Substitutions in a nanobody against a redox-active protein from Eubacteriales

The target is a redox-active protein (C_GCAxxG_C_C) from Eubacteriales: MKRLAYKYYCEGYGCGQCIIKAADEKYGLNLNSDLLRAAGALGNGCGYGGICTALTSAIMIFGIMFDEITAKSLRITFLEDFNGKYNNFNCCSLSAKFDCGDIIEYAADIADRLIAAELEKNHSSRL

The starting nanobody, numbered straight along its chain rather than by an antibody scheme, is: QVQLQESGGGLVQAGGSLRLSCTASGRTDSIYLMGWFRQAPGKDREFVAAINRKGTRTDNAGSVKGRFTISRDNAKNTVYLQMNSLKPEDTAVYYCAALEPHGDGGPGGYGYWGQGTQVTVSS

Computed backbone of the complex, before any changes:
């Protein structure tokens, strides 16, 4: 997901849209275009410098791919990892200190690792 | 608050080369990406290439990979598109674009656009 998300960022997709398109392509989710349009509206921390849309979009992908209990568990691990590197979730603070391309890539990389591990876990629990 | 000016377009034979330039002026220190897009008659505008602020990372569309190279000179606030092995399919208006993290952007997050420069590749 990491390199795909950066590619979409260079193509001009919004921060959350980059995550959604990268997940859709890598995991073959065949996502509805309405999701991509909705994520576009959430850009720039909901237009107010709030929570980074790359983060919220990754969490939405967890909810699409897994049941709600699993998705909420992945959300906690995801946000703890991200906070460990950046010590912030807000668009206005992150974009003032860091390159948003790097933020998008790191969020995509965490999400990709967590998705892959959860898919392998489900595969391994088959009898 | 950012103005973009393209130059270097023109007519060229297939297999030839051109170098496009885009000079940025105004509040350029907030720009995170510079990119090139193109629009052929009757087609949607398409991504060509982008370069980050430091010039350390680039990305190219698959259709131009290996033929087009994006670069920049930060001292001149100028981004270049070196176009080699040109094909008639490369005929389009080429637009320079700039992306800011907090801009009320146009389509796809790029908020600033040049007026465009025509590139025509004859067979």
């Amino acid at each position: 997901m990491k390199r795909l998300a950066y590619k979409y960022y260079c193509e001009g997709y919004g921060c959350g849209q980059c995550i959604i398109k990268a997940a859709d392509e890598k995991y073959g989710l065949n996502l509805n275009s309405d999701l991509l349009r909705a994520a576009g509206a959430l850009g720039n921390g909901c237009g107010y410098g709030g929570i980074c849309t790359a983060l919220t979009s990754a969490i939405m992908i967890f909810g699409i791919m897994f049941d709600e209990i699993t998705a909420k568990s992945l959300r906690i691990t995801f946000l703890e990892d991200f906070n460990g590197k950046y010590n912030n979730f807000n668009c206005c603070s992150l974009s003032a200190k860091f390159d948003c391309g790097d933020i998008i890539e790191y969020a995509a990389d965490i999400a990709d690792r967590l998705i892959a591990a959860e898919l392998e876990k489900n595969h391994s629990s088959r009898l | 608050q950012v103005q973009l000016q393209e130059s270097g377009g023109g007519l060229v034979q297939a297999g030839g080369s051109l170098r496009l330039s885009c000079t940025a002026s105004g509040r350029t220190d907030s720009i995170y990406l510079m990119g090139w897009f193109r629009q052929a008659p009757g087609k949607d505008r398409e991504f060509v290439a982008a370069i980050n602020r430091k010039g350390t990372r680039t990305d190219n569309a698959g259709s131009v990979k290996g033929r087009f190279t994006i670069s920049r000179d930060n001292a001149k606030n100028t981004v270049y598109l070196q176009m080699n092995s040109l094909k008639p399919e490369d005929t389009a208006v080429y637009y320079c674009a700039a992306l800011e993290p907090h801009g009320d952007g146009g389509p796809g997050g790029y908020g600033y656009w040049g007026q465009g420069t025509q590139v025509t590749v004859s067979s």

Every structure and every effect on binding described here comes from computation, and none has been measured.

Mutant 1. We begin with Y110->E, in the binder's CDR3. The tyrosine hydrogen-bonds to the backbone of target C10 and lies against C10 and G12. The predicted call on Y110->E: far worse. The mutant has no credible docked position, so we have no new contacts to inspect. Glutamate probably cannot stand in for the ring and its hydroxyl, and it brings a negative charge near the target's E11. The starting design remains the parent, the sequence on which we make the next substitution.

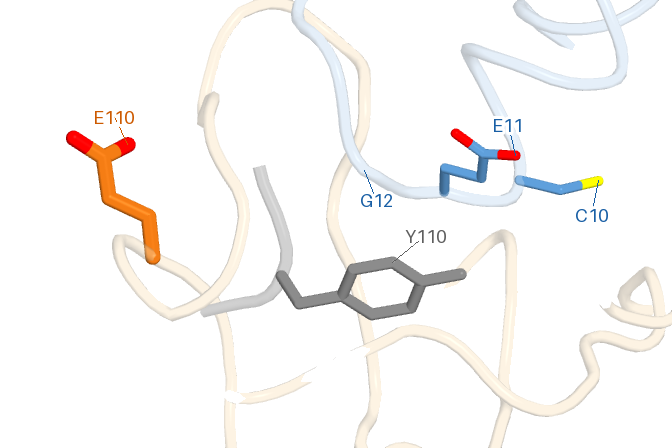
Y110->E laid onto the parent's pose near target C10, E11 and G12, with the old side chain in gray, the new one in orange and target residues in blue. These views use one predicted model apiece and draw its polar contacts as dashes; some don't hold up in repeat predictions, and the text doesn't count them.

Mutant 2. Next is G108->L, also in CDR3, where the glycine only grazes target G12 and Y13. For the G108->L variant, the interface is predicted to bind about as well as before. Leucine brushes the same residues just as lightly. This position seems to lie at the rim, where a larger side chain finds room but little to grip. We keep the parent.

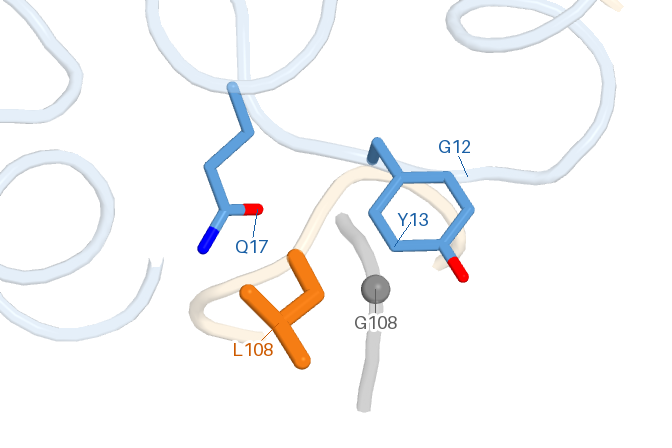
G108->L, with target G12, Y13 and Q17.

Mutant 3. Now we move to CDR1 for L33->R. The leucine rests against Y9 and C10 in a helix of the target. The binder with L33->R is expected to bind far less avidly than the parent, and no reliable pose emerges. A compact hydrophobic side chain suits an aromatic ring and a cysteine, and a long, charged one presumably fits that surface poorly. Leucine stays.

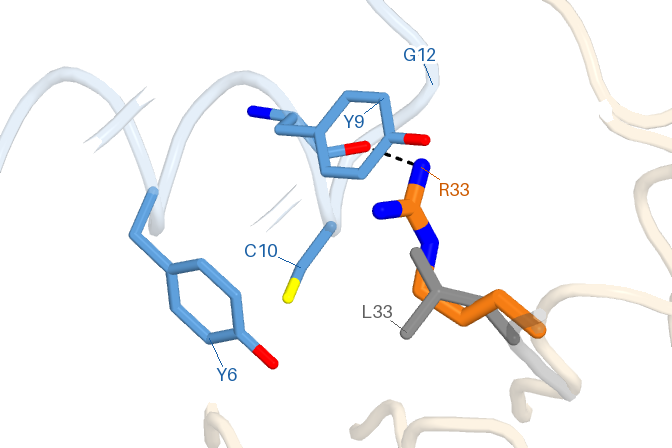
L33->R, with target Y6, Y9, C10 and G12.

Mutant 4. In CDR2 we have R57->L. The arginine leans on target Y6 and forms a salt bridge with target E105. If R57->L is introduced, the computed verdict is severe impairment. Again the complex cannot be placed with confidence. Leucine has neither the reach nor the charge to pair with E105, which is the likeliest explanation. The parent is unchanged.

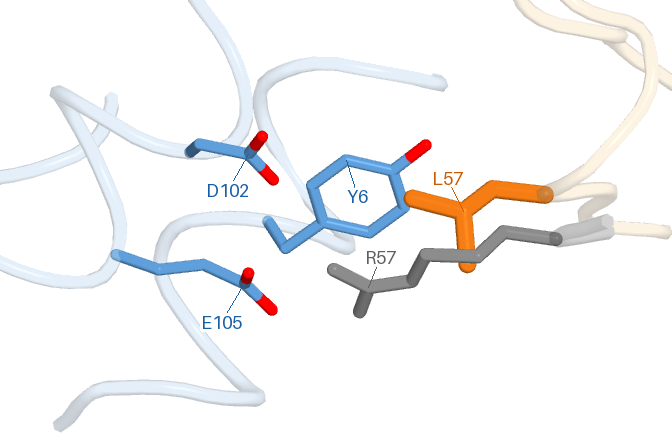
R57->L, with target Y6, D102 and E105.

Mutant 5. Back in CDR3, consider L99->R, where the leucine packs against target Y9. If L99->R goes ahead, the parent is predicted to be outperformed as a binder. Arginine keeps the contact with Y9, adds one with G12, and hydrogen-bonds to the backbone of Y9 and Y13. Its hydrocarbon stem can plausibly do the leucine's job while its tip donates to main-chain carbonyls. There are apparent costs elsewhere: binder H102 loses its contact with target C91, and binder K65 comes near target R3, which is also positive. Even so, this mutant becomes the parent.

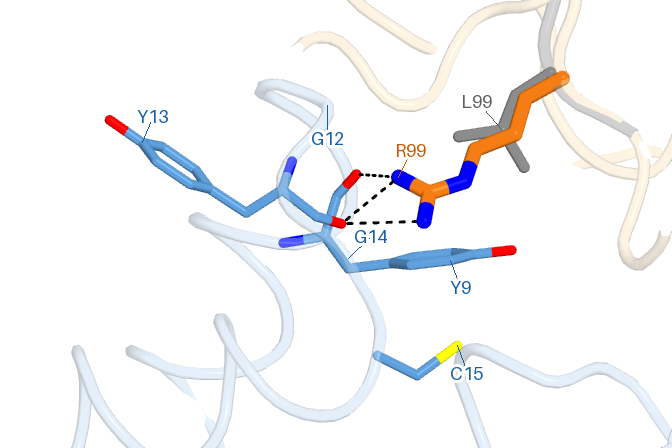
L99->R, with target Y9, G12, Y13, G14 and C15.

Mutant 6. A little further along CDR3 comes H102->S. In our new parent, the histidine hydrogen-bonds to target N44 and S95. The predicted call on H102->S: no real difference. Serine touches N44 but makes neither hydrogen bond. Those bonds may be worth little, as often happens when water can satisfy the same polar groups. We retain the histidine.

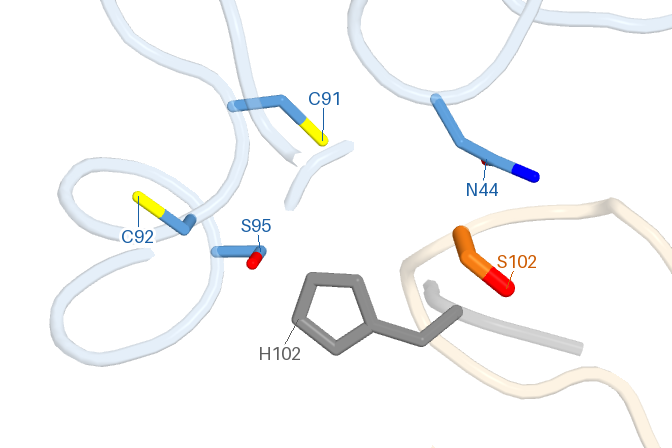
H102->S, with target N44, C91, C92 and S95.

Mutant 7. We return to position 110 with Y110->F. Here the tyrosine still hydrogen-bonds to the backbone of target C10 and packs against C10 and G12. For the Y110->F variant, the modelled interface binds worse. Phenylalanine preserves the packing but loses the hydrogen bond. Since these side chains differ only by a hydroxyl, we have fairly direct evidence that this group contributes. The parent keeps its tyrosine.

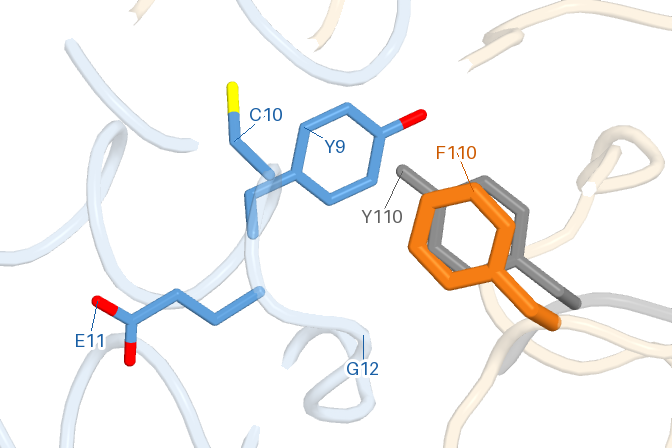
Y110->F, with target Y9, C10, E11 and G12.

Mutant 8. At the same site, Y110->W replaces the tyrosine that both bonds to target C10 and covers C10 and G12. The binder with Y110->W should, by prediction, bind less avidly than the parent. Tryptophan makes a hydrogen bond to the C10 backbone but loses the packing. Binder Y32 also shifts, giving up its bond to the S95 backbone for a contact with Y9 and hydrogen bonds to D99 and the G101 backbone of the target. Taken with phenylalanine, this suggests that the site needs the bond and the fit together. We set this mutant aside.

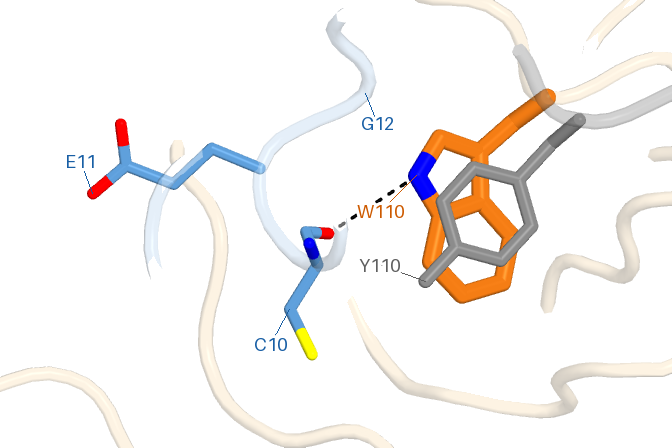
Y110->W, with target C10, E11 and G12.

Mutant 9. Now L33->R comes round again, this time in the parent carrying R99. The leucine still sits against target Y9 and C10. If L33->R is introduced here, the predicted verdict is impairment, though milder than before. This time there is a pose: the arginine hydrogen-bonds to Y6, packs against Y6 and Y9, and forms a salt bridge with target D99. But it leaves C10, and the neighboring binder Y32 trades its backbone bond to S95 for one to C100. Attractive new polar contacts apparently do not repay the loss of leucine's hydrophobic fit. L33 remains.

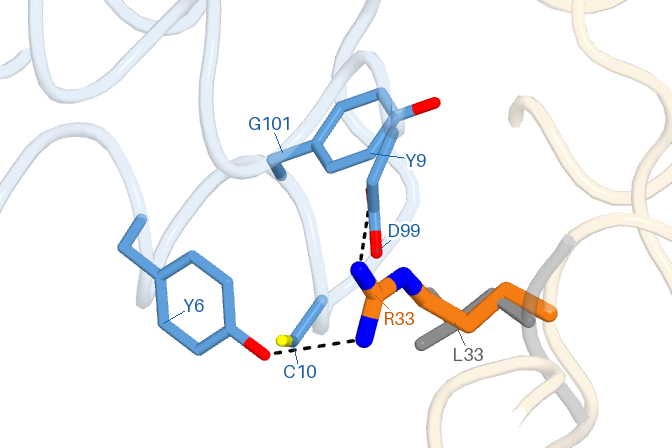
L33->R, with target Y6, Y9, C10, D99 and G101.

Mutant 10. Next door in CDR1 is Y32->W. The tyrosine hydrogen-bonds to the backbone of target S95 and rests on S95 and C100. If Y32->W goes ahead, the parent is expected to be roughly matched as a binder. Tryptophan lies against target F98 and D99 instead, without the hydrogen bond. The new packing perhaps just offsets what is lost. The parent stands.

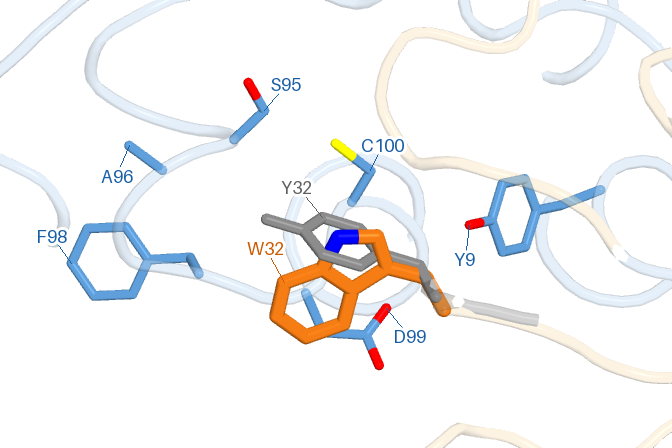
Y32->W, with target Y9, S95, A96, F98, D99 and C100.

Mutant 11. With Y110->R we again replace the CDR3 tyrosine that meets target C10 and G12 and bonds to the C10 backbone. The predicted call on Y110->R: far worse. No convincing complex forms in the model. Because both charges fare badly here, repulsion from target E11 cannot be a general explanation. More likely, a flexible, charged side chain is a poor replacement for a flat ring with a well-placed hydroxyl. Y110 stays.

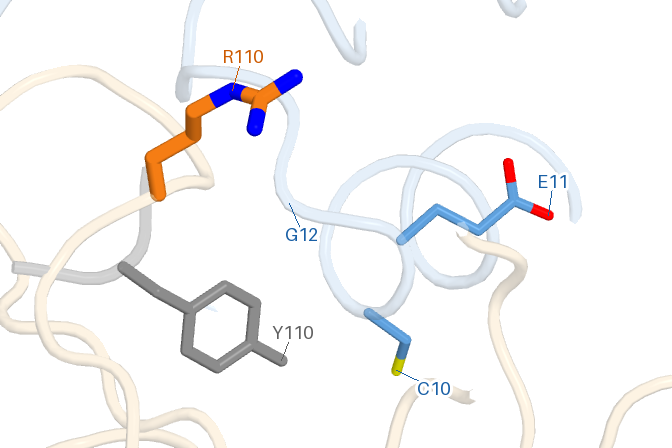
Y110->R, with target C10, E11 and G12.

Mutant 12. In CDR2, R57->F replaces the arginine that packs against target Y6 and pairs with E105. For the R57->F variant, the interface is computed to bind far worse, and the pose becomes too uncertain to read. A phenyl ring could in principle stack with Y6, but like leucine it offers nothing to a carboxylate. Both results point toward the salt bridge, although neither separates arginine's charge from its shape. We keep R57.

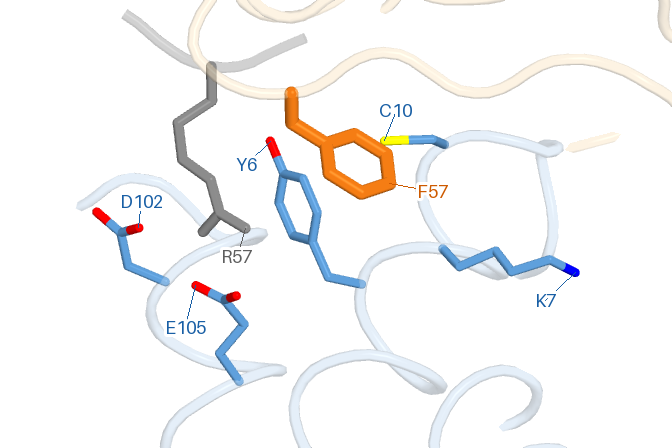
R57->F, with target Y6, K7, C10, D102 and E105.

Mutant 13. Also in CDR2 is D59->N, where the aspartate touches target C10. The binder with D59->N is predicted to bind about as avidly as the parent. Asparagine keeps that contact, and binder K65 is no longer close to target R3. With nearly the same shape and no charge, asparagine does as well, so the charge at 59 seems to matter little. The substitution is not carried forward.

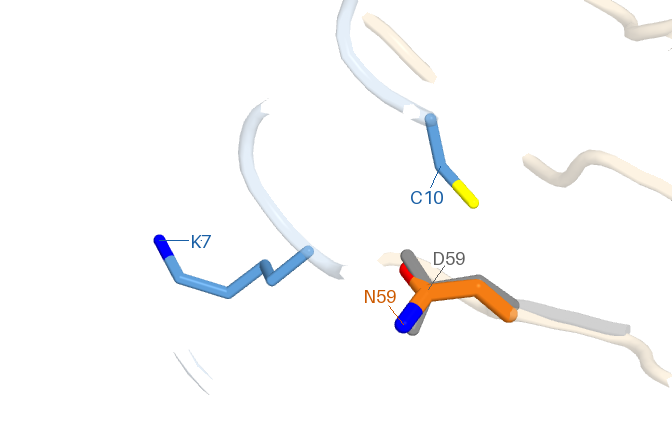
D59->N, with target K7 and C10.

Mutant 14. We turn to P107->S in CDR3, where the proline makes only glancing contact with target G12, Y13 and Q17. If P107->S is introduced, the computed verdict is essentially no change. Serine has no consistent contact with the target, and binder K65 again moves away from target R3. It appears that neither proline's light touch nor its stiffening of the loop is needed. We continue with the same parent.

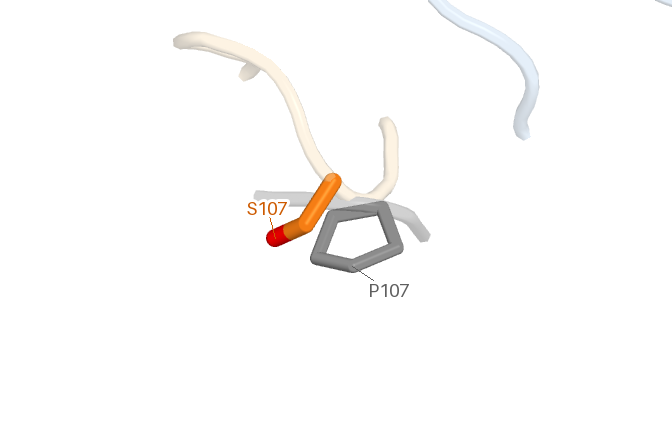
P107->S in close-up, with no target residue near enough to be drawn.

Mutant 15. Beside it, G108->Q replaces a glycine that skims target E11, G12 and Y13. If G108->Q goes ahead, the parent is predicted to be about equalled. Glutamine settles against G12, and binder H102 picks up packing against target N44. As with leucine, the added side chain seems too peripheral to count for much. Glycine stays.

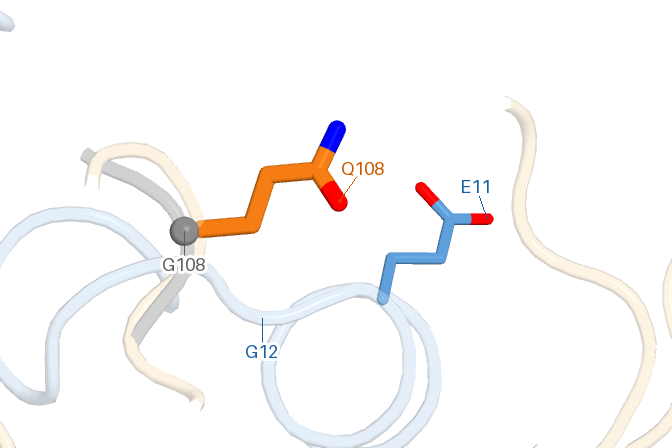
G108->Q, with target E11 and G12.

Mutant 16. In CDR1 we have Y32->Q, replacing the tyrosine that bonds to the backbone of target S95 and packs against S95 and C100. The predicted call on Y32->Q: better. Glutamine hydrogen-bonds to the backbone of S95, F98 and C100, and still packs against C100. Its slim amide can both donate and accept, which probably suits this stretch of main chain better than a bulky ring does. Binder K65 also leaves target R3, but that happened in mutants 13 and 14 without a clear benefit. This mutant becomes the parent.

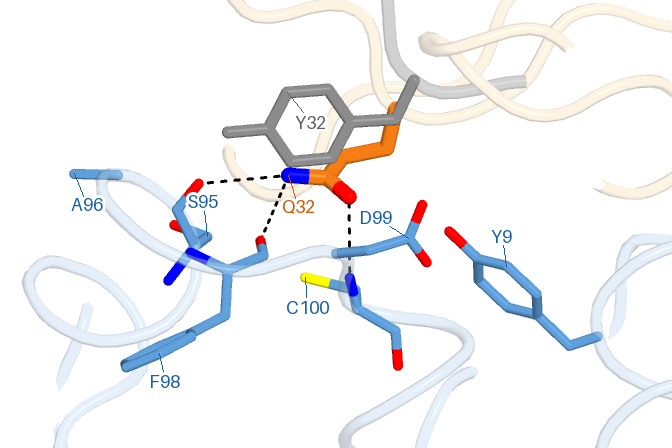
Y32->Q, with target Y9, S95, A96, F98, D99 and C100.

The best design overall is therefore Y32->Q/L99->R. It is predicted to bind far better than the starting nanobody, although confidence in its modelled interface is only moderate.

Its sequence is: QVQLQESGGGLVQAGGSLRLSCTASGRTDSIQLMGWFRQAPGKDREFVAAINRKGTRTDNAGSVKGRFTISRDNAKNTVYLQMNSLKPEDTAVYYCAAREPHGDGGPGGYGYWGQGTQVTVSS

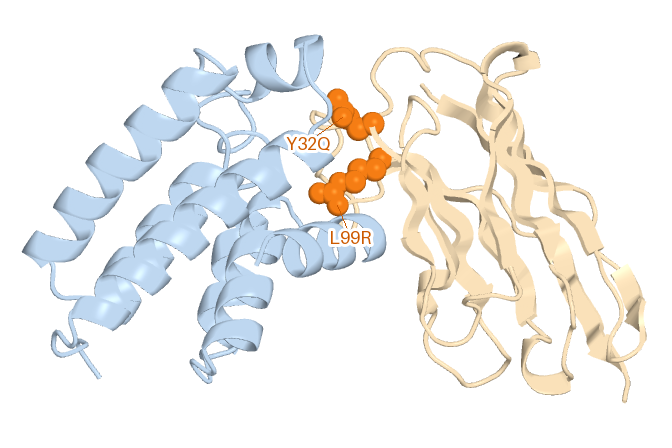
The whole final complex, with the target in pale blue, the binder in pale orange and the side chains that differ from the start as orange spheres.

So what does this target want from a binder? The predictions favor close coverage of its Y9, C10 and G12, together with hydrogen bonds to its backbone. On the binder, that means a compact hydrophobic leucine at 33 and a tyrosine at 110, where both ring and hydroxyl appear to count. It also means arginine at 99, reaching the main chain of target Y9 and Y13, and glutamine at 32, meeting that of S95, F98 and C100. At 57, they favor arginine, lying against target Y6 and paired with E105. Binder F47 and A50 also touch C10, and binder G109 bonds backbone to backbone with G12, but these positions are untested.

The predictions argue against charged residues or the other aromatics tried at 110, arginine at 33, and hydrophobic replacements at 57. Binder positions 59, 102, 107 and 108 tolerate the substitutions tried but gain nothing clear from them. In these models, an added contact helps most when it satisfies the target's backbone and keeps hold of the surface around it.